Client: The target is a hemerythrin-like domain-containing protein from Alphaproteobacteria.

Target sequence: MTEAAAPSEPTALTRHIEERSHARHREQLPQLVAMAERVEDVHFGDVGVPDGLSALLHQMIGELEVQMKKEELILFPAIRKGGMPGIETPIAVMRADHARHDRELAEVFRLTANLTLPDGACGTWTGLYRGLDEFTRDLTEHMRLENDVLFPQFEAERRADV

Starting minibinder: SYNLNEEDLKYVNKIVKILTKYEGIDEKELRNFVEKSRAGIKYGDKDEGSVLLLLTLPIEKPEDLDEIFEIVKEFVKINQ

Predicted starting complex, target first:
Amino acid sequence: MTEAAAPSEPTALTRHIEERSHARHREQLPQLVAMAERVEDVHFGDVGVPDGLSALLHQMIGELEVQMKKEELILFPAIRKGGMPGIETPIAVMRADHARHDRELAEVFRLTANLTLPDGACGTWTGLYRGLDEFTRDLTEHMRLENDVLFPQFEAERRADV
Amino acid sequence: SYNLNEEDLKYVNKIVKILTKYEGIDEKELRNFVEKSRAGIKYGDKDEGSVLLLLTLPIEKPEDLDEIFEIVKEFVKINQ
Repeated sequence: MTEAAAPSEPTALTRHIEERSHARHREQLPQLVAMAERVEDVHFGDVGVPDGLSALLHQMIGELEVQMKKEELILFPAIRKGGMPGIETPIAVMRADHARHDRELAEVFRLTANLTLPDGACGTWTGLYRGLDEFTRDLTEHMRLENDVLFPQFEAERRADV
Repeated sequence: SYNLNEEDLKYVNKIVKILTKYEGIDEKELRNFVEKSRAGIKYGDKDEGSVLLLLTLPIEKPEDLDEIFEIVKEFVKINQ
């Protein structure tokens, strides 16, 4: 959940996404990977250990950084100029990337039993799941802002039979 | 086949070389895509071709995106 309402105007919204969503993801993810690695190592074999979580988060860092750079260097500048002919094609690619991230978030929740800490979880484990709660909310809001607010302003309606 | 000159082919070769290092890349398909996109930039839908190229290429690593962006920037004005 964002602390302030995001603007709807495309120029302001793209800057909001860069300054809030992108910056937060870059700050959060390396710390989350490190904590997940620690939990998986220290608690190896224990019930409830989210085996595979650090590998998934590491994969997501690479994917999100490519996506964010595409947005920052190319897509958002084009949007701030009022769009471009054929922009709906790259927007469709970004929507497909978001669908992949939705599946990755579902896997995060599966591996962590919906962020449910086992009894006696250590401080690192508690901090990891607290940080994941924040990250997953931030990424979901990031994708919502793009899918539901930003992108529709640049997509032409299509005939159903096309 | 798209009537590309020597400089156009250098552009194509640079991008293809970066991405053919990835597992599963079909070099012929990638090269044809990049050639078609370069011809579109040169002879018509310049902005669409450059946007489609960068945003649709199967880039896996951030540093490869940075490198390809610099290559494209010399041929289209997409960074404002």

Consultant: Every structure and effect discussed here is predicted, and none rests on a binding measurement.

Client: The first design changes the binder by p.Leu54Met/p.Leu57Val/p.Phe69Met. How does it compare with the start?

Consultant: In the starting binder, Leu54 rests against target Ile74, Leu57 grazes target Lys70, and Phe69 covers target Leu73 and Ile74. Together the changes are predicted to weaken binding greatly, and no reliable bound arrangement emerges. All three side chains stay hydrophobic, so shape may be the problem, though no single change can be blamed. The start remains the incumbent.

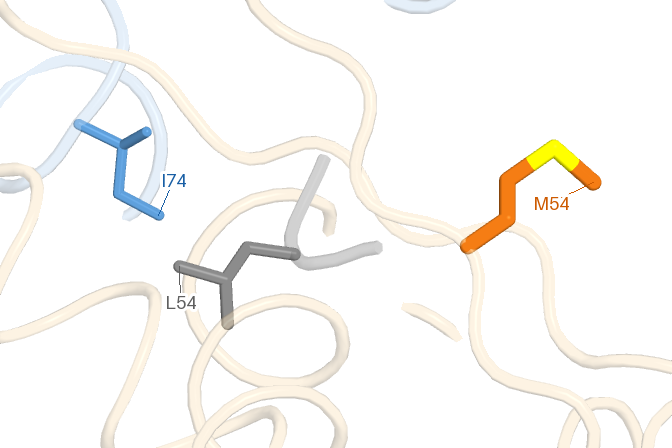
The p.Leu54Met change beside target Ile74, overlaid on the earlier pose, with the old side chain gray, the new one orange and the target blue. These views use one predicted model apiece and draw its polar contacts as dashes; only those that persist from model to model count as bonds in the text.

Client: What about p.Arg38Met?

Consultant: Arg38, in binder helix 2, has no consistent contact with the target. Its replacement is predicted to strengthen binding greatly, making this design the incumbent. Met38 has no consistent contact either, but binder Val51 now meets target Ala78. The effect may be indirect, perhaps through how the binder's helices settle together; the contacts alone do not explain it.

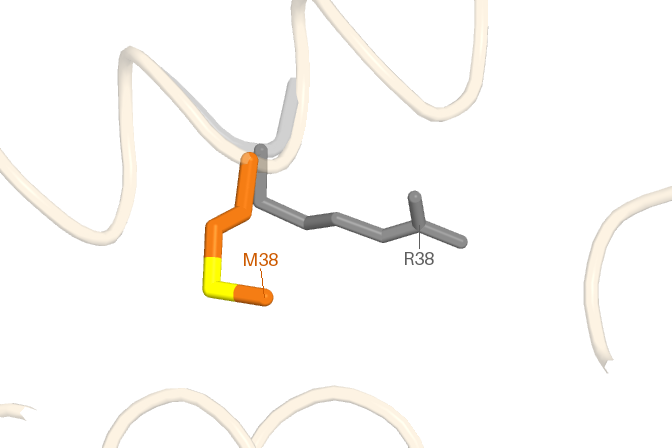
The p.Arg38Met change, with no target residue near enough to draw.

Client: With Met38 kept, what does p.Glu48Pro/p.Leu54Arg/p.Pro62Asn do?

Consultant: Binder Glu48 lies against target Met84 and Pro85, Leu54 against target Ile74, and Pro62 against target Glu65, Val66 and Lys69. This combination is predicted to impair binding severely, leaving no trustworthy model of the complex. Proline could disturb helix 3, and arginine would bring charge to a hydrophobic contact, but the effects cannot be separated.

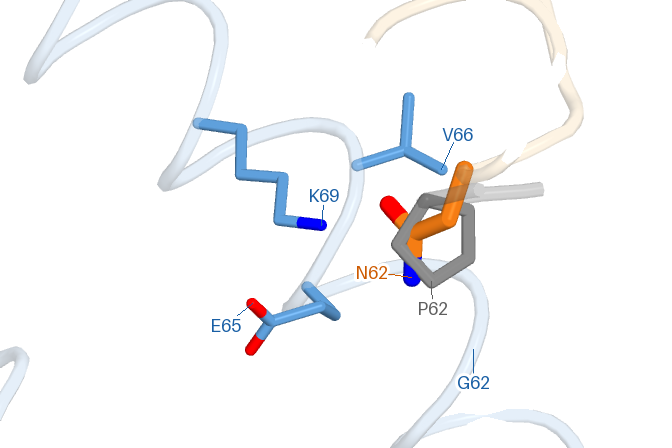
The p.Pro62Asn change near target Gly62, Glu65, Val66 and Lys69.

Client: And p.Leu54Ile alone?

Consultant: Leu54 reaches from binder helix 3 to target Ile74. The swap is predicted to weaken binding. Ile54 still touches that residue, but binder Val51 loses target Ala78. Isoleucine branches closer to the backbone and suits helices less well than leucine, which may shift the local packing. Leu54 stays.

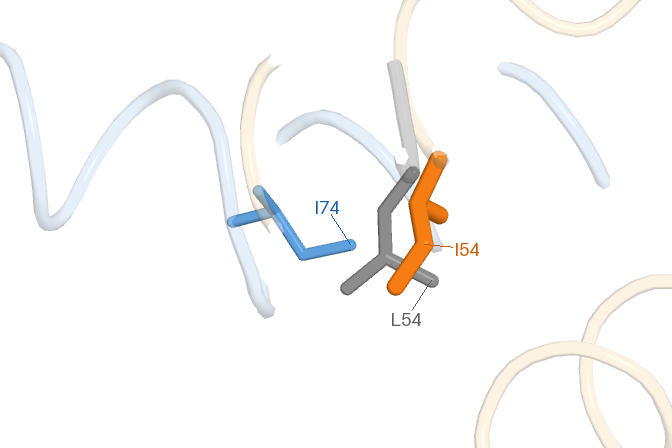
The p.Leu54Ile change beside target Ile74.

Client: How does p.Leu57Met fare?

Consultant: In the incumbent, Leu57 sits in a binder loop and forms a backbone hydrogen bond with target Lys70. Methionine here is predicted to weaken binding sharply. Met57 lies against target Val93 instead, while binder Leu55 loses its own backbone bond to target Lys70 and binder Val51 leaves target Ala78. The new side chain probably draws the loop out of position, costing more than it gains.

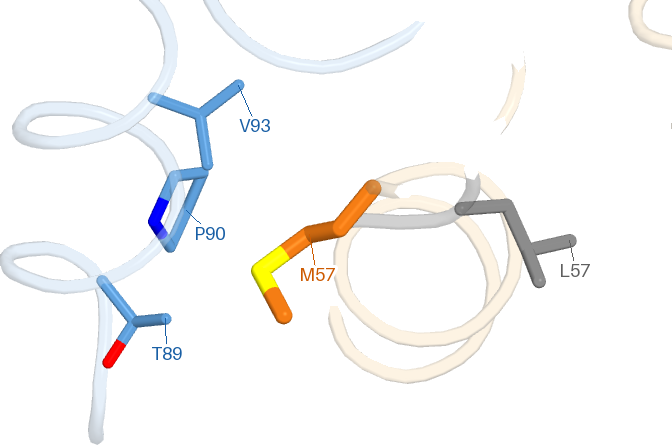
The p.Leu57Met change with target Thr89, Pro90 and Val93.

Client: What happens with p.Leu52Arg?

Consultant: Leu52, in binder helix 3, nestles against target Met84 and Pro90. Predicted binding is about the same, so the incumbent stands. Arg52 only brushes target Met84, Pro85, Gly86 and Pro90. This spot may be open enough for the charged tip to stay in water.

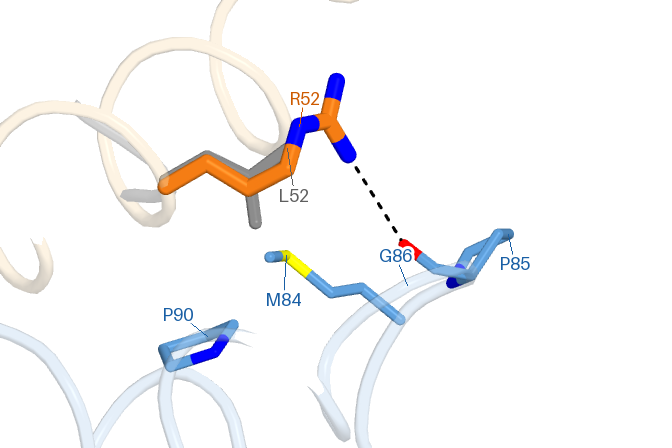
The p.Leu52Arg change near target Met84, Pro85, Gly86 and Pro90.

Client: And p.Glu48Phe?

Consultant: Glu48, also in binder helix 3, leans on the target loop at Met84 and Pro85. Phenylalanine is predicted to impair binding greatly, and the binder can no longer be placed with confidence. A rigid aromatic ring may be too bulky here, although there are no contacts to confirm that.

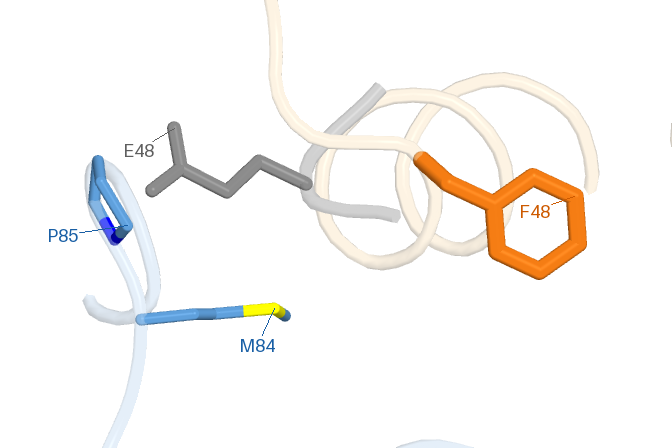
The p.Glu48Phe change beside target Met84 and Pro85.

Client: What about p.Glu48Ile at the same position?

Consultant: This replaces the same glutamate against target Met84 and Pro85, and is predicted to leave binding essentially unchanged. Ile48 keeps both contacts. The negative charge therefore seems dispensable, which points to size or shape as the trouble with phenylalanine. The incumbent retains Glu48.

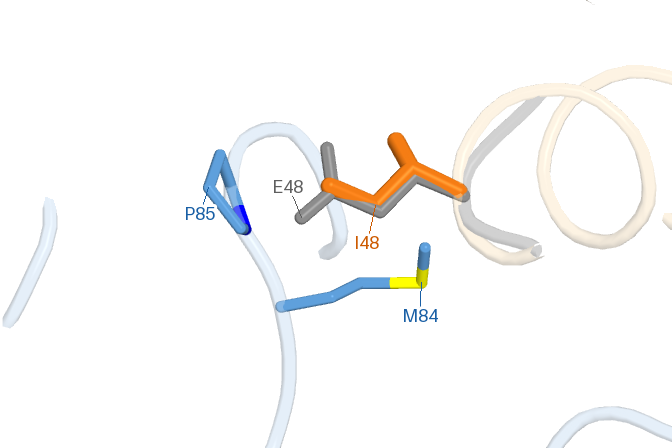
The p.Glu48Ile change beside target Met84 and Pro85.

Client: What does p.Leu55Met do?

Consultant: Leu55, in binder helix 3, sits among target Lys70, Ile74, Leu75 and Pro90, with a backbone hydrogen bond to that lysine. The change is predicted to improve binding and joins Met38 in the new incumbent. Met55 keeps all those interactions and also reaches target Met94, so its longer, flexible side chain probably fills this hydrophobic patch better. Binder Val51 loses target Ala78, suggesting that this contact is not essential.

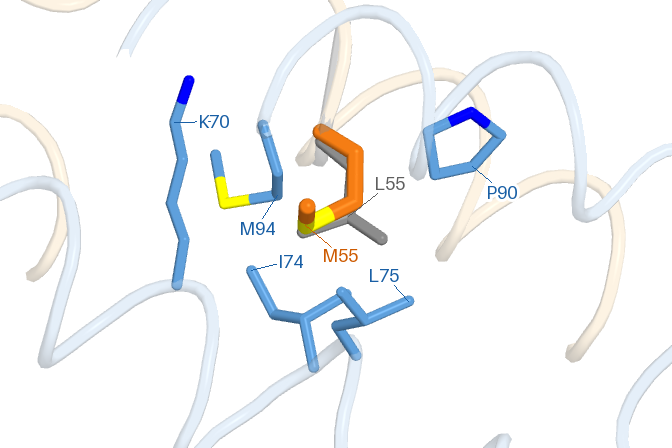
The p.Leu55Met change among target Lys70, Ile74, Leu75, Pro90 and Met94.

Client: From there, how does p.Glu48Trp/p.Met55Asp/p.Leu65Trp compare?

Consultant: Binder Glu48 touches target Met84 and Pro85, Met55 occupies the patch just described, and Leu65 in helix 4 lies along target Lys69 and Lys70. The set is predicted to weaken binding drastically, with no dependable complex to inspect. Burying aspartate among hydrophobic residues should be costly, and either tryptophan could crowd the interface, but their shares are unknown.

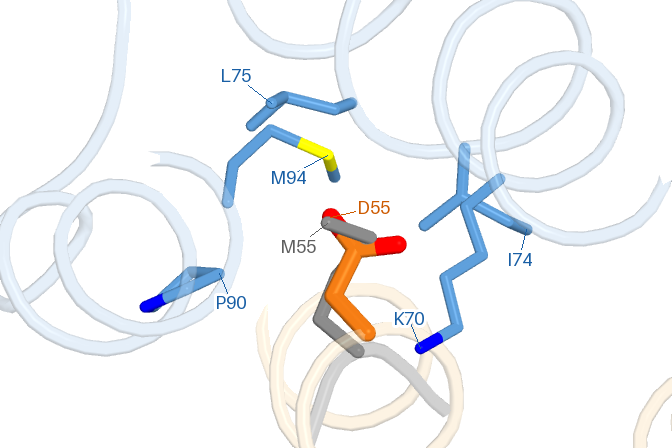
The p.Met55Asp change among target Lys70, Ile74, Leu75, Pro90 and Met94.

Client: And p.Leu54Glu/p.Pro62Asp/p.Phe69Trp?

Consultant: Binder Leu54 and Phe69 both contact target Ile74, with Phe69 also on target Leu73, while binder Pro62 meets target Glu65, Val66 and Lys69. These changes are predicted to impair binding heavily, and the binder's placement becomes uncertain. A charge beside target Ile74 is one plausible cause and the larger ring another. The incumbent holds.

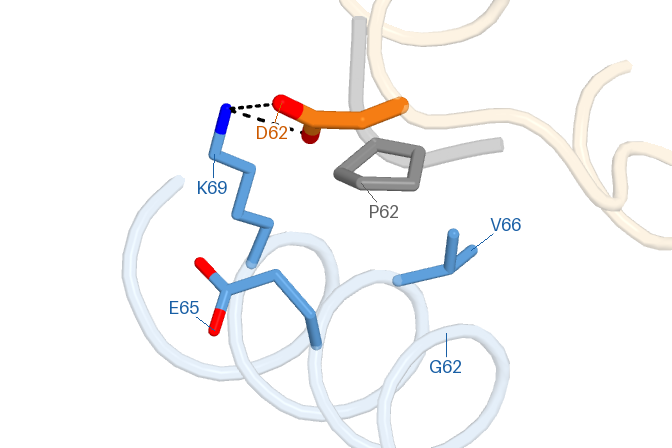
The p.Pro62Asp change near target Gly62, Glu65, Val66 and Lys69.

Client: What comes of p.Phe33His/p.Ser37Arg/p.Phe69Ile?

Consultant: Phe33 and Ser37, in binder helix 2, make no lasting target contact, whereas Phe69 in helix 4 covers target Leu73 and Ile74. This design is predicted to strengthen binding, and all three changes pass into the incumbent. His33 still has no steady partner, Arg37 skims target Thr89, and Ile69 touches only target Leu73. Binder Ile59 gains contacts with target Val66 and Lys70, while Met55 loses its backbone bond and Pro62 parts from target Lys69. The binder seems to settle a little differently, but no one change can take the credit.

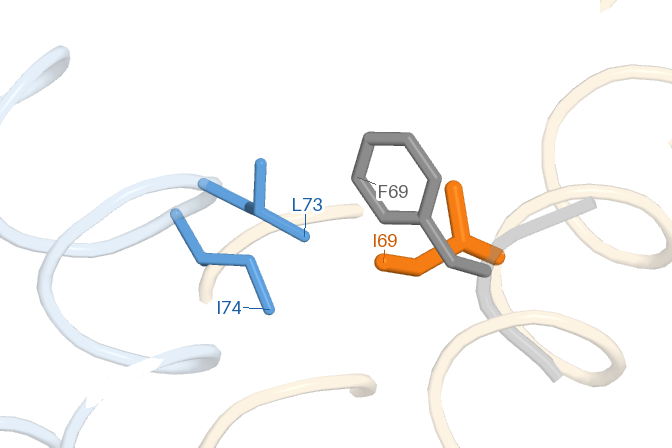
The p.Phe69Ile change beside target Leu73 and Ile74.

Client: On that background, what about p.Glu48Phe/p.Val51Met/p.Met55Asp?

Consultant: All three sit in binder helix 3. Glu48 meets target Met84 and Pro85, Val51 bridges target Ile74 and Met84, and Met55 fills the patch around target Leu75 and Met94. The trio is predicted to weaken binding greatly and yields no credible bound structure. Phe48 was already damaging alone, and Asp55 probably adds an unfavorable buried charge. The effect of Met51 cannot be told apart.

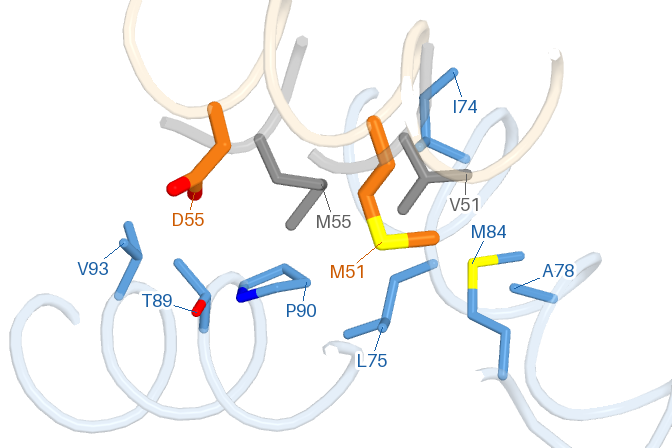
The p.Met55Asp and p.Val51Met changes with target Ile74, Leu75, Ala78, Met84, Thr89, Pro90 and Val93.

Client: How does p.Lys61Glu fare?

Consultant: Lys61, in a binder loop, makes only glancing contact with target Val66. Reversing its charge makes little difference to predicted binding. Glu61 touches that valine just as lightly, so the side chain probably faces mostly solvent. Lys61 stays.

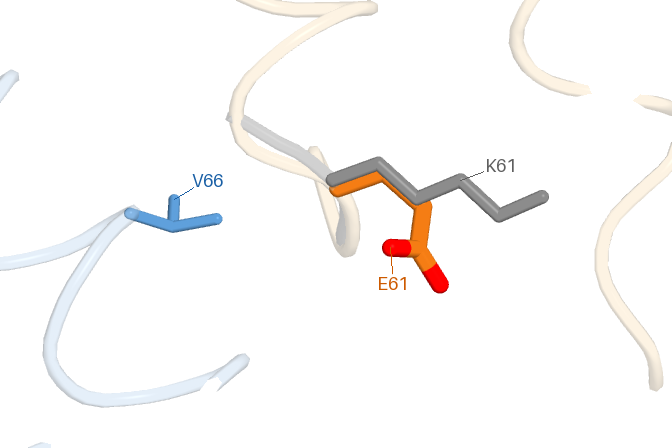
The p.Lys61Glu change near target Val66.

Client: And p.Pro62Asp by itself?

Consultant: Pro62, in binder helix 4, now rests on target Glu65 and Val66. Binding is predicted to stay about level, so the change is not kept. Asp62 forms a salt bridge with target Lys69, but it also lies against the like-charged target Glu65 and gives up target Val66. Gains and costs may cancel. This also suggests that Asp62 was not the main problem in the earlier triple change, although the background differs.

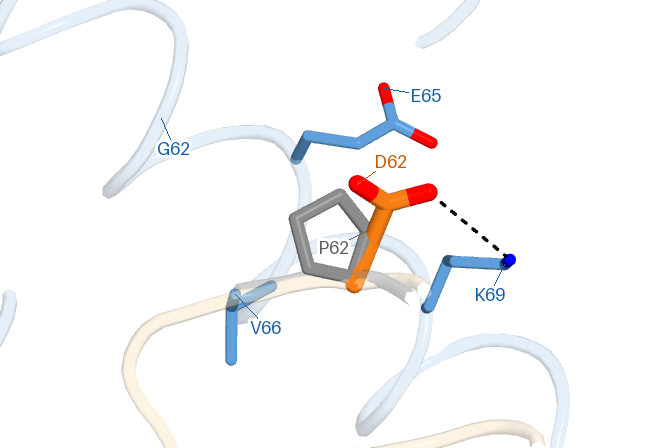
The p.Pro62Asp change with target Gly62, Glu65, Val66 and Lys69.

Client: What about the longer acid, p.Pro62Glu?

Consultant: It replaces the same proline on target Glu65 and Val66, and predicted binding again hardly moves. Glu62 pairs with target Lys69 while sitting close to target Glu65, and binder Ile59 loses target Val66. The extra length apparently does not escape the trade between attraction and repulsion. Pro62 remains.

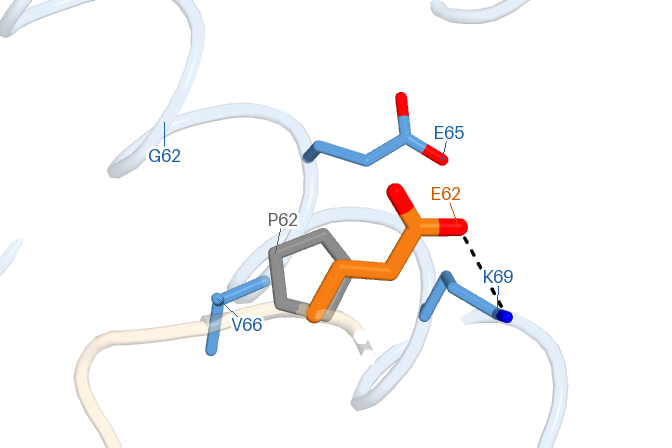
The p.Pro62Glu change with target Gly62, Glu65, Val66 and Lys69.

Client: Which design is best overall?

Consultant: The incumbent carrying p.Phe33His/p.Ser37Arg/p.Arg38Met/p.Leu55Met/p.Phe69Ile. Relative to the start, this set is predicted to improve binding greatly, and the interface is modelled with confidence.

Its sequence: SYNLNEEDLKYVNKIVKILTKYEGIDEKELRNHVEKRMAGIKYGDKDEGSVLLLMTLPIEKPEDLDEIIEIVKEFVKINQ

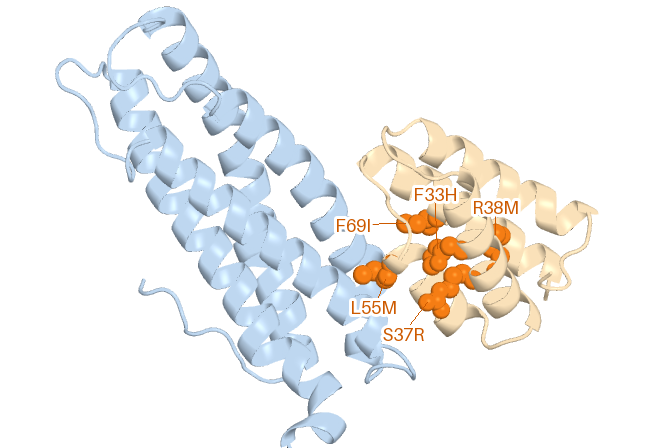
The whole final complex, with the target pale blue, the binder pale orange and side chains that differ from the start as orange spheres.

Client: So what does this target want from a binder?

Consultant: The predictions favor a closely fitted, mostly hydrophobic face on binder helix 3. Methionine at 55 reaches across target Ile74, Leu75, Pro90 and Met94, leucine is preferred to isoleucine at 54, and Val51 spans target Ile74 and Met84. The following binder loop does better with Leu57, whose backbone bonds to target Lys70, while Ile59 packs nearby. In binder helix 4, Leu65 lies along target Lys69 and Lys70, Asp66 forms a salt bridge with target Lys69, and Ile69 covers target Leu73. Away from the interface, methionine is strongly favored over arginine at binder position 38.

The binder's apparent margins are more forgiving, accepting isoleucine at 48, arginine at 52, glutamate at 61 and either acid at 62 without predicted gain. The predictions argue against phenylalanine at 48 and methionine at 57. They also disfavor charged residues at 54 and 55, though that evidence comes only from combined changes.